# Recognition of a histidine-rich surface on a DUF1284 protein

A surface rich in histidine, glycine and charged residues poses an awkward chemical problem. Its polar groups need new partners when they lose contact with water, and its glycines offer only backbone to pack against. Such was the site considered here, on a bacterial DUF1284 domain-containing protein.

Target sequence: MAATFPISHGPISSERMASIMRARPHHLLDIISQIGGGGEFRPHPYSHAVHTVAEQVMADPEVLITFLVGADDICDPCVHLVAGRCDDMLTHLDPPRSKQDYNDDLDRRLLAYFGMTEGQQITFRDYLRIIRAHFDGLEQVCSHPGEDPAARRERLDHGLQHFGV

Starting minibinder, 87 residues: MKYPPSVTPFFRRKFEISGKKFLADAYYDKKNKSVIIELSEDGEEVFEIELPDDGGYDPFDWYNVSDNVALKWLEENGYDLDELKYL

Here is the predicted structure of the unmutated complex.
Amino acid sequence: MAATFPISHGPISSERMASIMRARPHHLLDIISQIGGGGEFRPHPYSHAVHTVAEQVMADPEVLITFLVGADDICDPCVHLVAGRCDDMLTHLDPPRSKQDYNDDLDRRLLAYFGMTEGQQITFRDYLRIIRAHFDGLEQVCSHPGEDPAARRERLDHGLQHFGV
Amino acid sequence: MKYPPSVTPFFRRKFEISGKKFLADAYYDKKNKSVIIELSEDGEEVFEIELPDDGGYDPFDWYNVSDNVALKWLEENGYDLDELKYL
Repeated sequence: MAATFPISHGPISSERMASIMRARPHHLLDIISQIGGGGEFRPHPYSHAVHTVAEQVMADPEVLITFLVGADDICDPCVHLVAGRCDDMLTHLDPPRSKQDYNDDLDRRLLAYFGMTEGQQITFRDYLRIIRAHFDGLEQVCSHPGEDPAARRERLDHGLQHFGV
Repeated sequence: MKYPPSVTPFFRRKFEISGKKFLADAYYDKKNKSVIIELSEDGEEVFEIELPDDGGYDPFDWYNVSDNVALKWLEENGYDLDELKYL
């Protein structure tokens, strides 16, 4: 085979049918949780791509995800993405923190908790399986002030079930 | 009840509790730079709150805030959250 260049046709060629996207771990985790919570996404006022990514993973759980810490495909069209970083602030924290720094720290902790590495590429379905395998204790990695931990856990559980996991 | 004229909700959460269907809708008001969260019970608005878009409420965007607003209202109005079913 011409070493895969310009290769492929058919379902398992190197020109695969599967999409490839770049995603922060917590972005996908939040999408799964909101699906489990009866959530319906629409175009967001910040123009980020949560609704588009949510549609993609619901339509094709075999999409390949490159996991990263930093601006991802959801962030790229966001009005708060300036010079490759989120310019938003979390003013409810004491002291206030940049949203970029808060989310980067969260995503590093999530990758470590899941036994994953930055740059790792797996399918969305494989990520769902990893989440299920580490489900107990995940709520301690992702605690959020003002949120009921039991409700968050239930939403995530239902979200995994939506995908048959 | 304020709906910005041309705005549909950017997020809708559907759930059921005590045999009643609820919608928690989040709208954005560009003029006031605020998010309006509206809770409807069987199609009728029962609660609305406007929150400033200044980083005080949503570390992960407004999706979780809309749920927290709905859960708080349900609790204050005598609902048993153990009966909540997300749709």

In each round a script made one mutation in the incumbent, the best design so far. All structures, and all verdicts on whether binding rose, fell or held steady, came from computation rather than measurement.

## The paired strand and its flank

Round 1 changed the binder's Phe10 to Ser and was computed to be unfavorable. In the binder's first strand, Phe10 had formed a backbone hydrogen bond with the target's Arg42 and packed against its His44 and Pro45. Serine kept neither interaction, which suggested that a large side chain helped hold the strand in place.

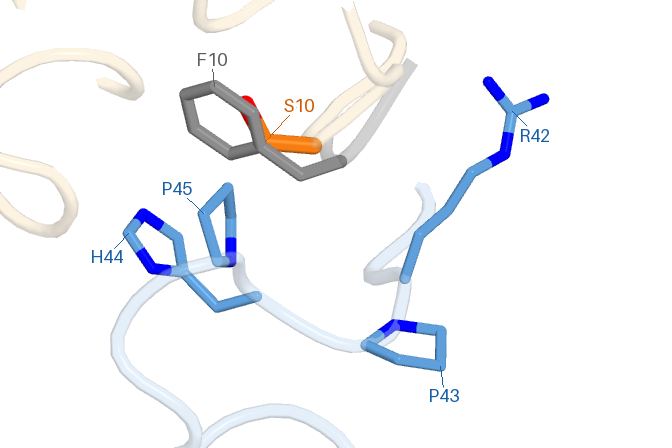
Phe10 to Ser, with the old side chain in gray, the new one in orange and target residues Arg42 through Pro45 in blue. Throughout, dashed lines are the polar contacts of just the one model drawn; a bond that most other predictions lack is treated as absent in the text.

With Phe10 to Met in round 2, the modelled interface also deteriorated. Methionine preserved both the backbone bond and the packing partners, so the contacts did not explain the loss. A flat, rigid ring may have fitted the target's histidine and proline better than a flexible chain.

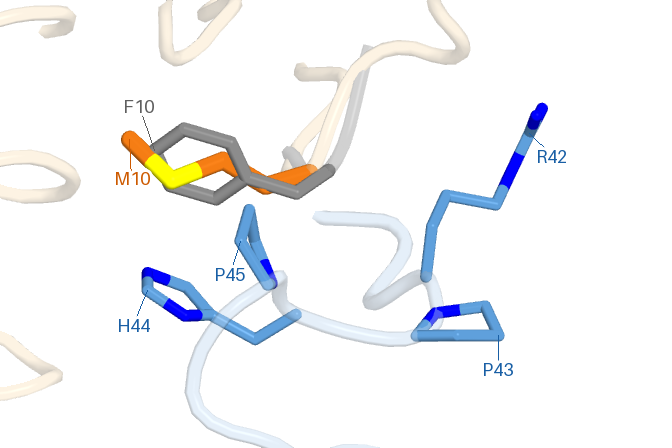
Phe10 to Met beside the target's Arg42, His44 and Pro45.

Round 3, Tyr28 to Met in the binder's second strand, was predicted to destabilize the complex. Methionine retained tyrosine's contact with the target's Pro45 and also reached its Tyr46. However, the binder's Asp53 stopped packing against Tyr46, and its Tyr63 lost the target's His44, so the new contact may have come at its neighbors' expense.

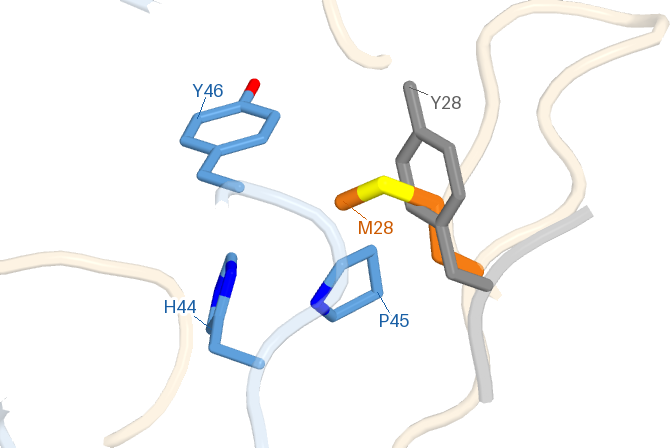
Tyr28 to Met near the target's His44, Pro45 and Tyr46.

## The binder's loop and the target's glycine-rich stretch

In round 4, Pro59 to Glu in the loop before the binder's first helix was computed to be unfavorable. Proline had rested on the target's Leu90, whereas glutamate hydrogen-bonded to its His27 and lay against its His48. These gains perhaps failed to repay the cost of loosening the loop and desolvating a charge.

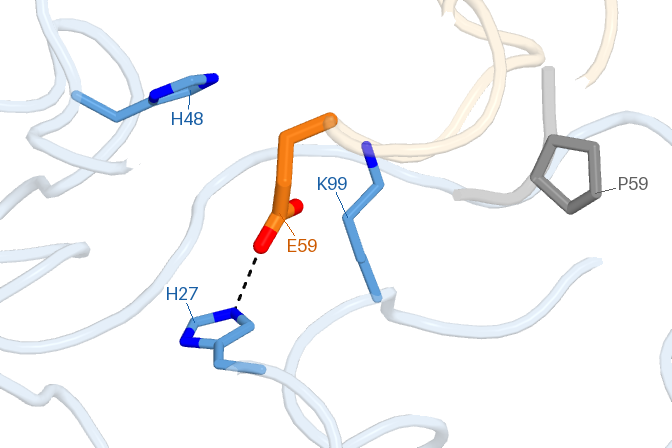
Pro59 to Glu, with the old binder laid onto the new pose, near the target's His27, His48 and Lys99.

Round 5 changed Arg13 to Ser in the binder's first strand, and the modelled interface improved. Arginine had hydrogen-bonded to the target's Gln34 and Gly37 backbone, but close to the positive charge of its Arg155. Serine only grazed the target's Gly37 through Gly39, while the binder's Arg12 settled against the target's Glu40, away from Arg42. Relief of charge repulsion plausibly outweighed the lost bonds, and Ser13 was carried forward.

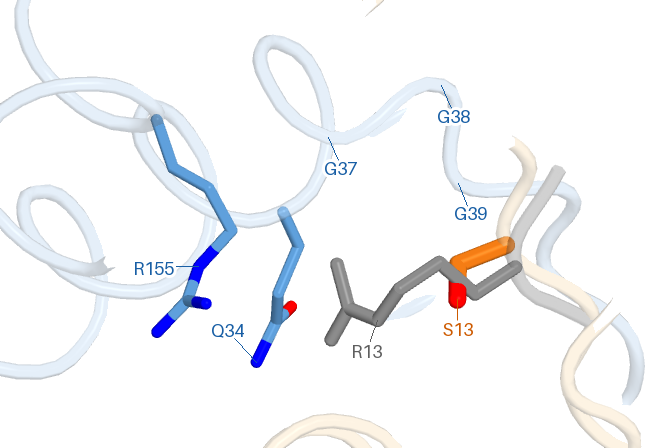
Arg13 to Ser beside the target's Gln34, Gly37 through Gly39 and Arg155.

Tyr63 to Phe, in the binder's first helix, was predicted in round 6 to destabilize the complex. The ring still lay among the target's Gln34, Phe41, His44 and Val50, but contact with His48 and a hydrogen bond to the Arg42 backbone disappeared. The hydroxyl thus appeared to help anchor the ring in a partly polar pocket.

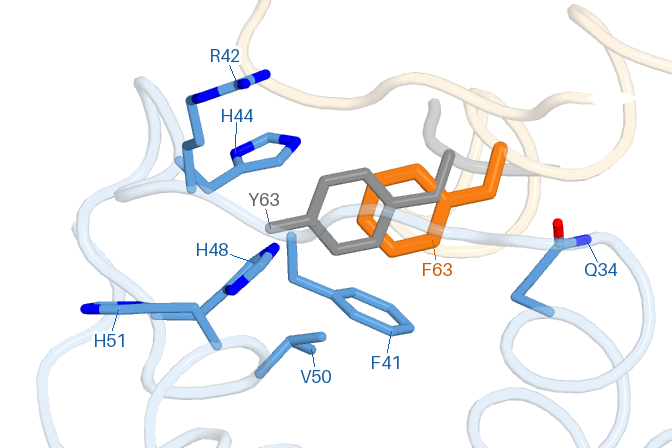
Tyr63 to Phe among the target's Gln34, Phe41, Arg42, His44, His48 and Val50.

Round 7 took the binder's Pro59 to Ile, and the modelled interface deteriorated. In this incumbent, proline packed against the target's Tyr102 and His144. Isoleucine merely brushed the target's Lys99, which lost its hydrogen bond to the backbone of the binder's Asp58. Hydrophobic bulk alone seemed a poor substitute for proline's shape.

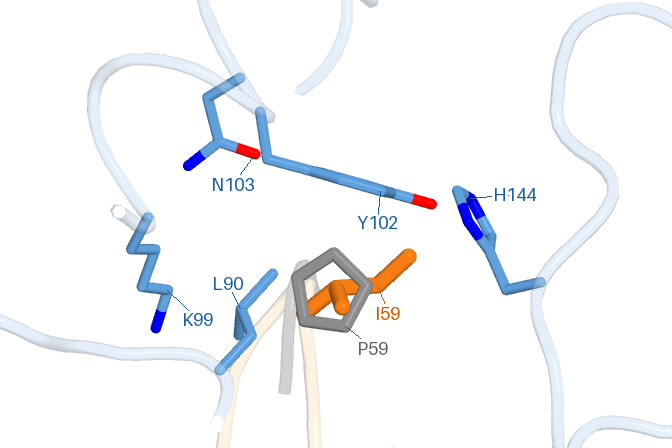
Pro59 to Ile near the target's Lys99, Tyr102 and His144.

Lys14 to Tyr, in the binder's first strand, was computed to be neutral in round 8. Lysine had made a salt bridge with the target's Glu40 and a backbone bond with its Gly37. Tyrosine instead hydrogen-bonded to Glu40 and packed against it, apparently an even exchange. The incumbent kept its lysine.

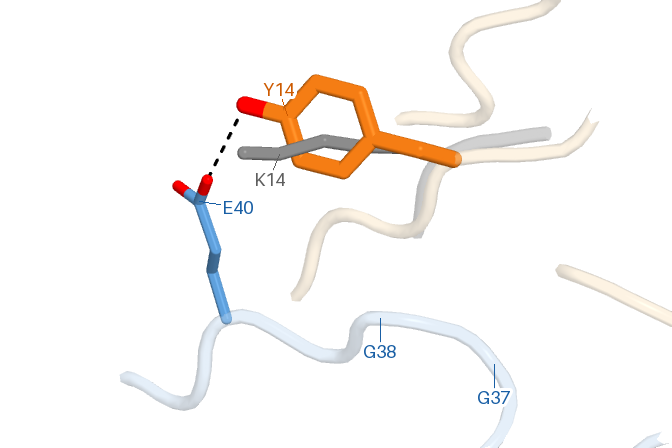
Lys14 to Tyr beside the target's Gly37, Gly38 and Glu40.

Round 9, Phe60 to Tyr in the binder's loop, left predicted stability about the same. Either ring lay against the target's His144 and Glu147, and the added hydroxyl found no steady hydrogen-bond partner on the target. Phenylalanine stayed.

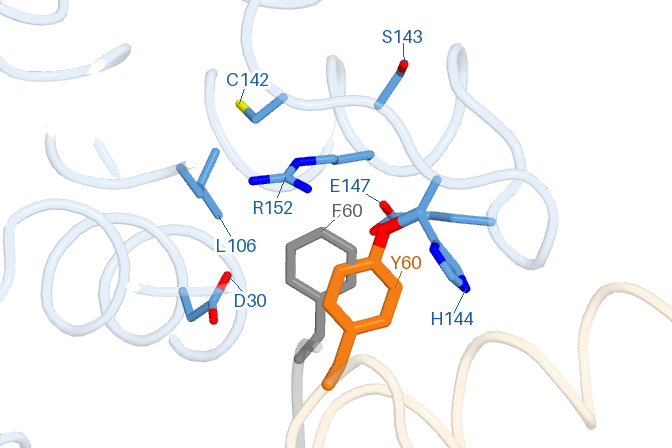
Phe60 to Tyr near the target's Asp30, His144 and Glu147.

## Around the target's Arg155, and the binder's loop

In round 10, Leu84 to Trp near the binder's C terminus was computed to be strongly unfavorable. Leucine had packed against the target's Ala151, but tryptophan left it and made only glancing contact with Gly37. The binder's Phe60 also shifted from the target's His144 and Glu147 to its Asp30. The indole was probably too large to fit without disturbing the wider interface.

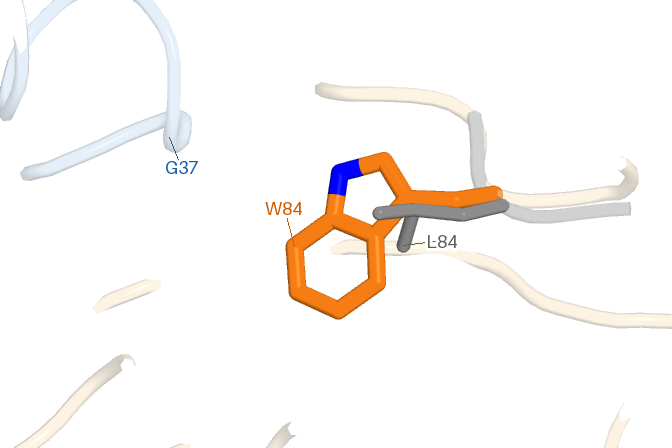
Leu84 to Trp, with the old binder laid onto the new pose, near the target's Gly37.

Round 11, Asp67 to Tyr in the binder's first helix, was predicted to stabilize the complex. Aspartate had formed a salt bridge with the target's Arg155 in the starting design, but scarcely met it in the incumbent. Tyrosine packed against the target's Gln34, Gly37 and Arg155 and hydrogen-bonded to the backbone of the first two. A ring tipped with a hydroxyl seemed well suited to covering exposed backbone while satisfying its polar groups. Tyr67 joined Ser13 in the incumbent.

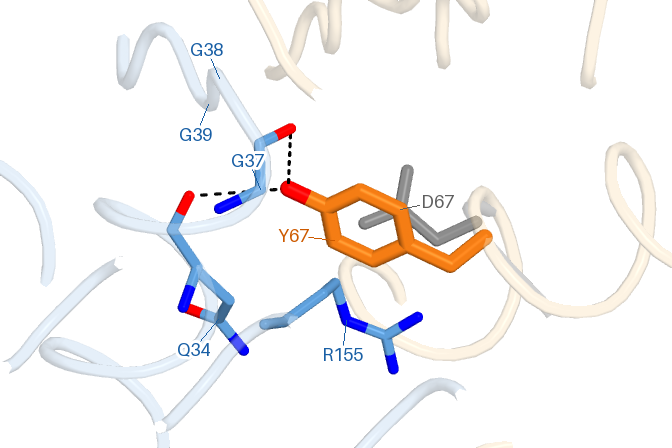
Asp67 to Tyr beside the target's Gln34, Gly37 and Arg155.

When round 12 changed the binder's Pro59 to Val, the modelled interface neither improved nor deteriorated appreciably. Valine gave up packing against the target's Leu90, Tyr102 and His144 and only skimmed its Lys99. The contacts did not explain why this was tolerated when isoleucine had not been, although the incumbent had changed in between. Proline was retained.

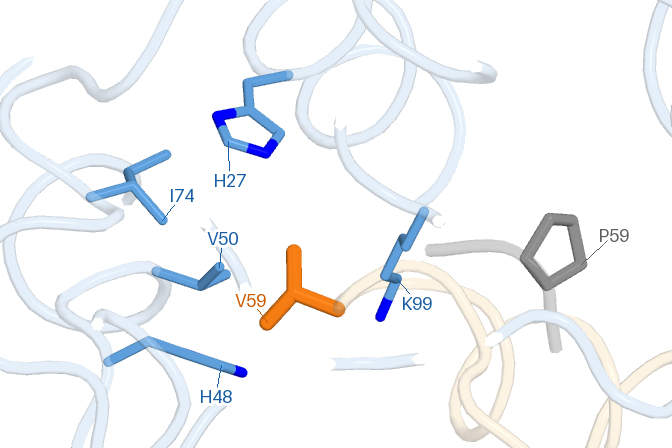
Pro59 to Val, with the old binder laid onto the new pose, near the target's His27, His48 and Lys99.

Leu71 to Asp, further along the binder's first helix, was computed to be neutral in round 13 and was not adopted. Both residues made only marginal contact with the target's Ala151 and Arg155, and aspartate formed no salt bridge. The position appeared too peripheral for the charge to matter much.

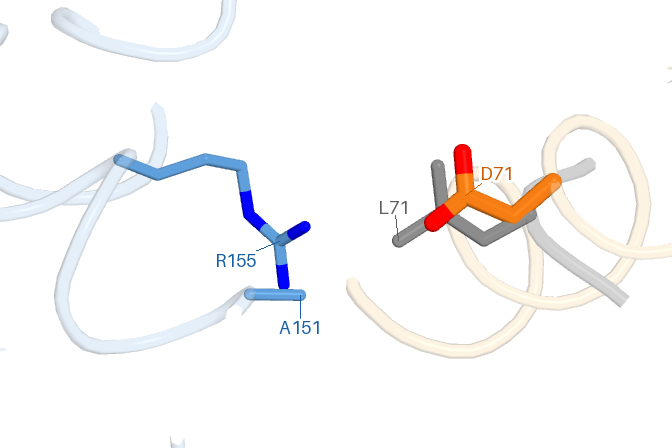
Leu71 to Asp near the target's Ala151 and Arg155.

Round 14 changed Tyr86 to Thr in the binder's tail and was predicted to destabilize the complex. Tyrosine had lain against the target's Gly37 and Arg155, hydrogen-bonding to the latter. Threonine bonded to the target's Gly36 backbone but lost Arg155, and the binder's Tyr67 lost its bonds to the target's backbone. The two tyrosines may therefore have supported each other.

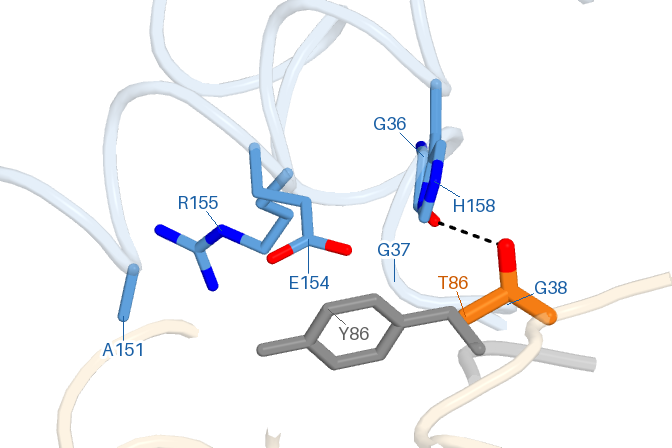
Tyr86 to Thr beside the target's Gly36, Gly37 and Arg155.

## The supporting sheet and the central contacts

In round 15, Phe22 to Met in the binder's second strand was computed to be favorable. Neither residue made lasting contact with the target, so the effect was presumably indirect, perhaps through repacking of the binder. The binder's loop traded hydrogen bonds with the target's Thr91 and Lys99 for bonds from Gly56 to the target's Met89 and from Tyr57 to its His92. Met22 was carried forward.

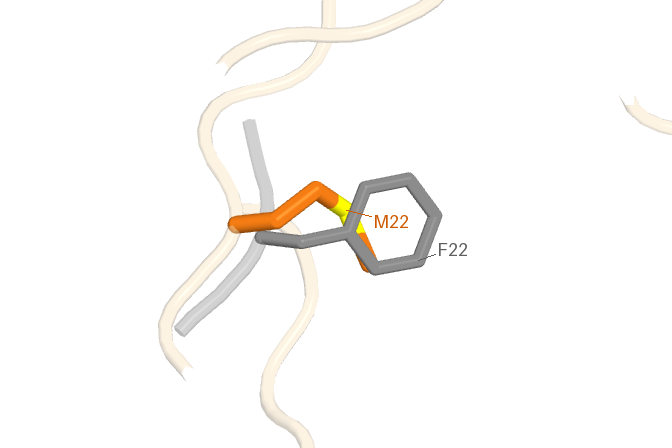
Phe22 to Met, with no target residue close enough to be drawn.

With Asp61 to Thr in the binder's loop, the modelled interface deteriorated in round 16. Aspartate had hydrogen-bonded to the target's His48 and, through backbone, to its His44, and had formed a salt bridge with its Lys99. Threonine held no persistent contact. That polar network seemed worth more than any relief from the nearby negative charge of the target's Asp88.

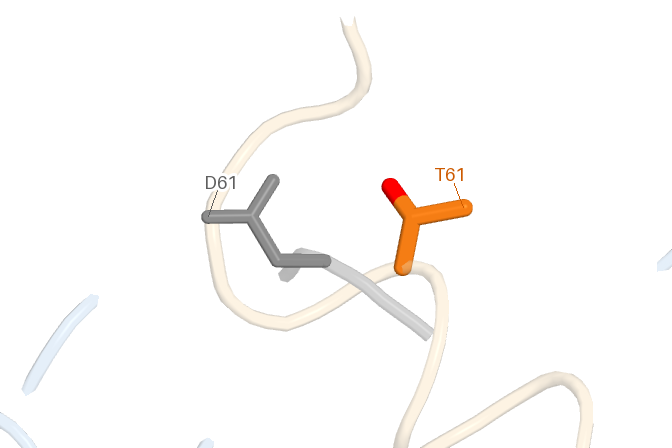
Asp61 to Thr, with the old binder laid onto the new pose and no target residue close enough to be drawn.

Round 17, the binder's Tyr67 to Glu, was predicted to destabilize the complex severely. Glutamate formed a salt bridge with the target's Arg155 but abandoned the packing and backbone bonds at its Gln34 and Gly37. Taken with the earlier aspartate, this suggested that covering the backbone mattered more here than pairing charges.

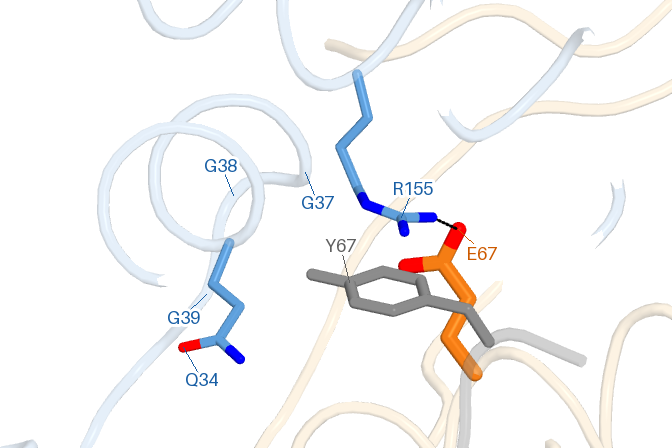
Tyr67 to Glu beside the target's Gln34, Gly37 and Arg155.

## The interface as a whole

The best design combined Arg13 to Ser, Phe22 to Met and Asp67 to Tyr. It was computed to be far more favorable than the starting design, and its interface was predicted with confidence.

Final sequence: MKYPPSVTPFFRSKFEISGKKMLADAYYDKKNKSVIIELSEDGEEVFEIELPDDGGYDPFDWYNVSYNVALKWLEENGYDLDELKYL

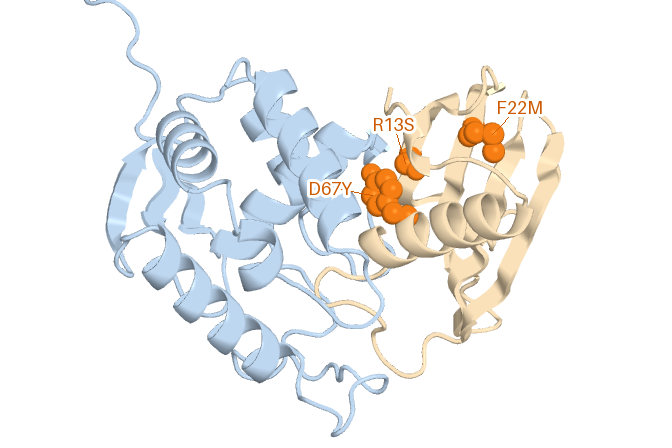
The final complex, with the target in pale blue, the binder in pale orange and the side chains that differ from the start as orange spheres.

The predictions favored a binder strand paired with the target's backbone at Gly38, Glu40 and Arg42, with aromatic rings at binder positions 10 and 28 against the target's Pro45. They preferred tyrosine at position 63, in the pocket lined by the target's Phe41 and Val50, and at positions 67 and 86, between its glycine-rich stretch and Arg155. In the binder's loop, aspartate suited position 61, facing the target's His48 and Lys99, and nothing tried surpassed proline at 59. A small, uncharged residue was favored at 13, as was methionine at 22, away from the interface.

The models weighed against arginine at binder position 13, tryptophan at 84 and a carboxylate at 67. Around the target's exposed backbone, they favored side chains able to pack and hydrogen-bond at once.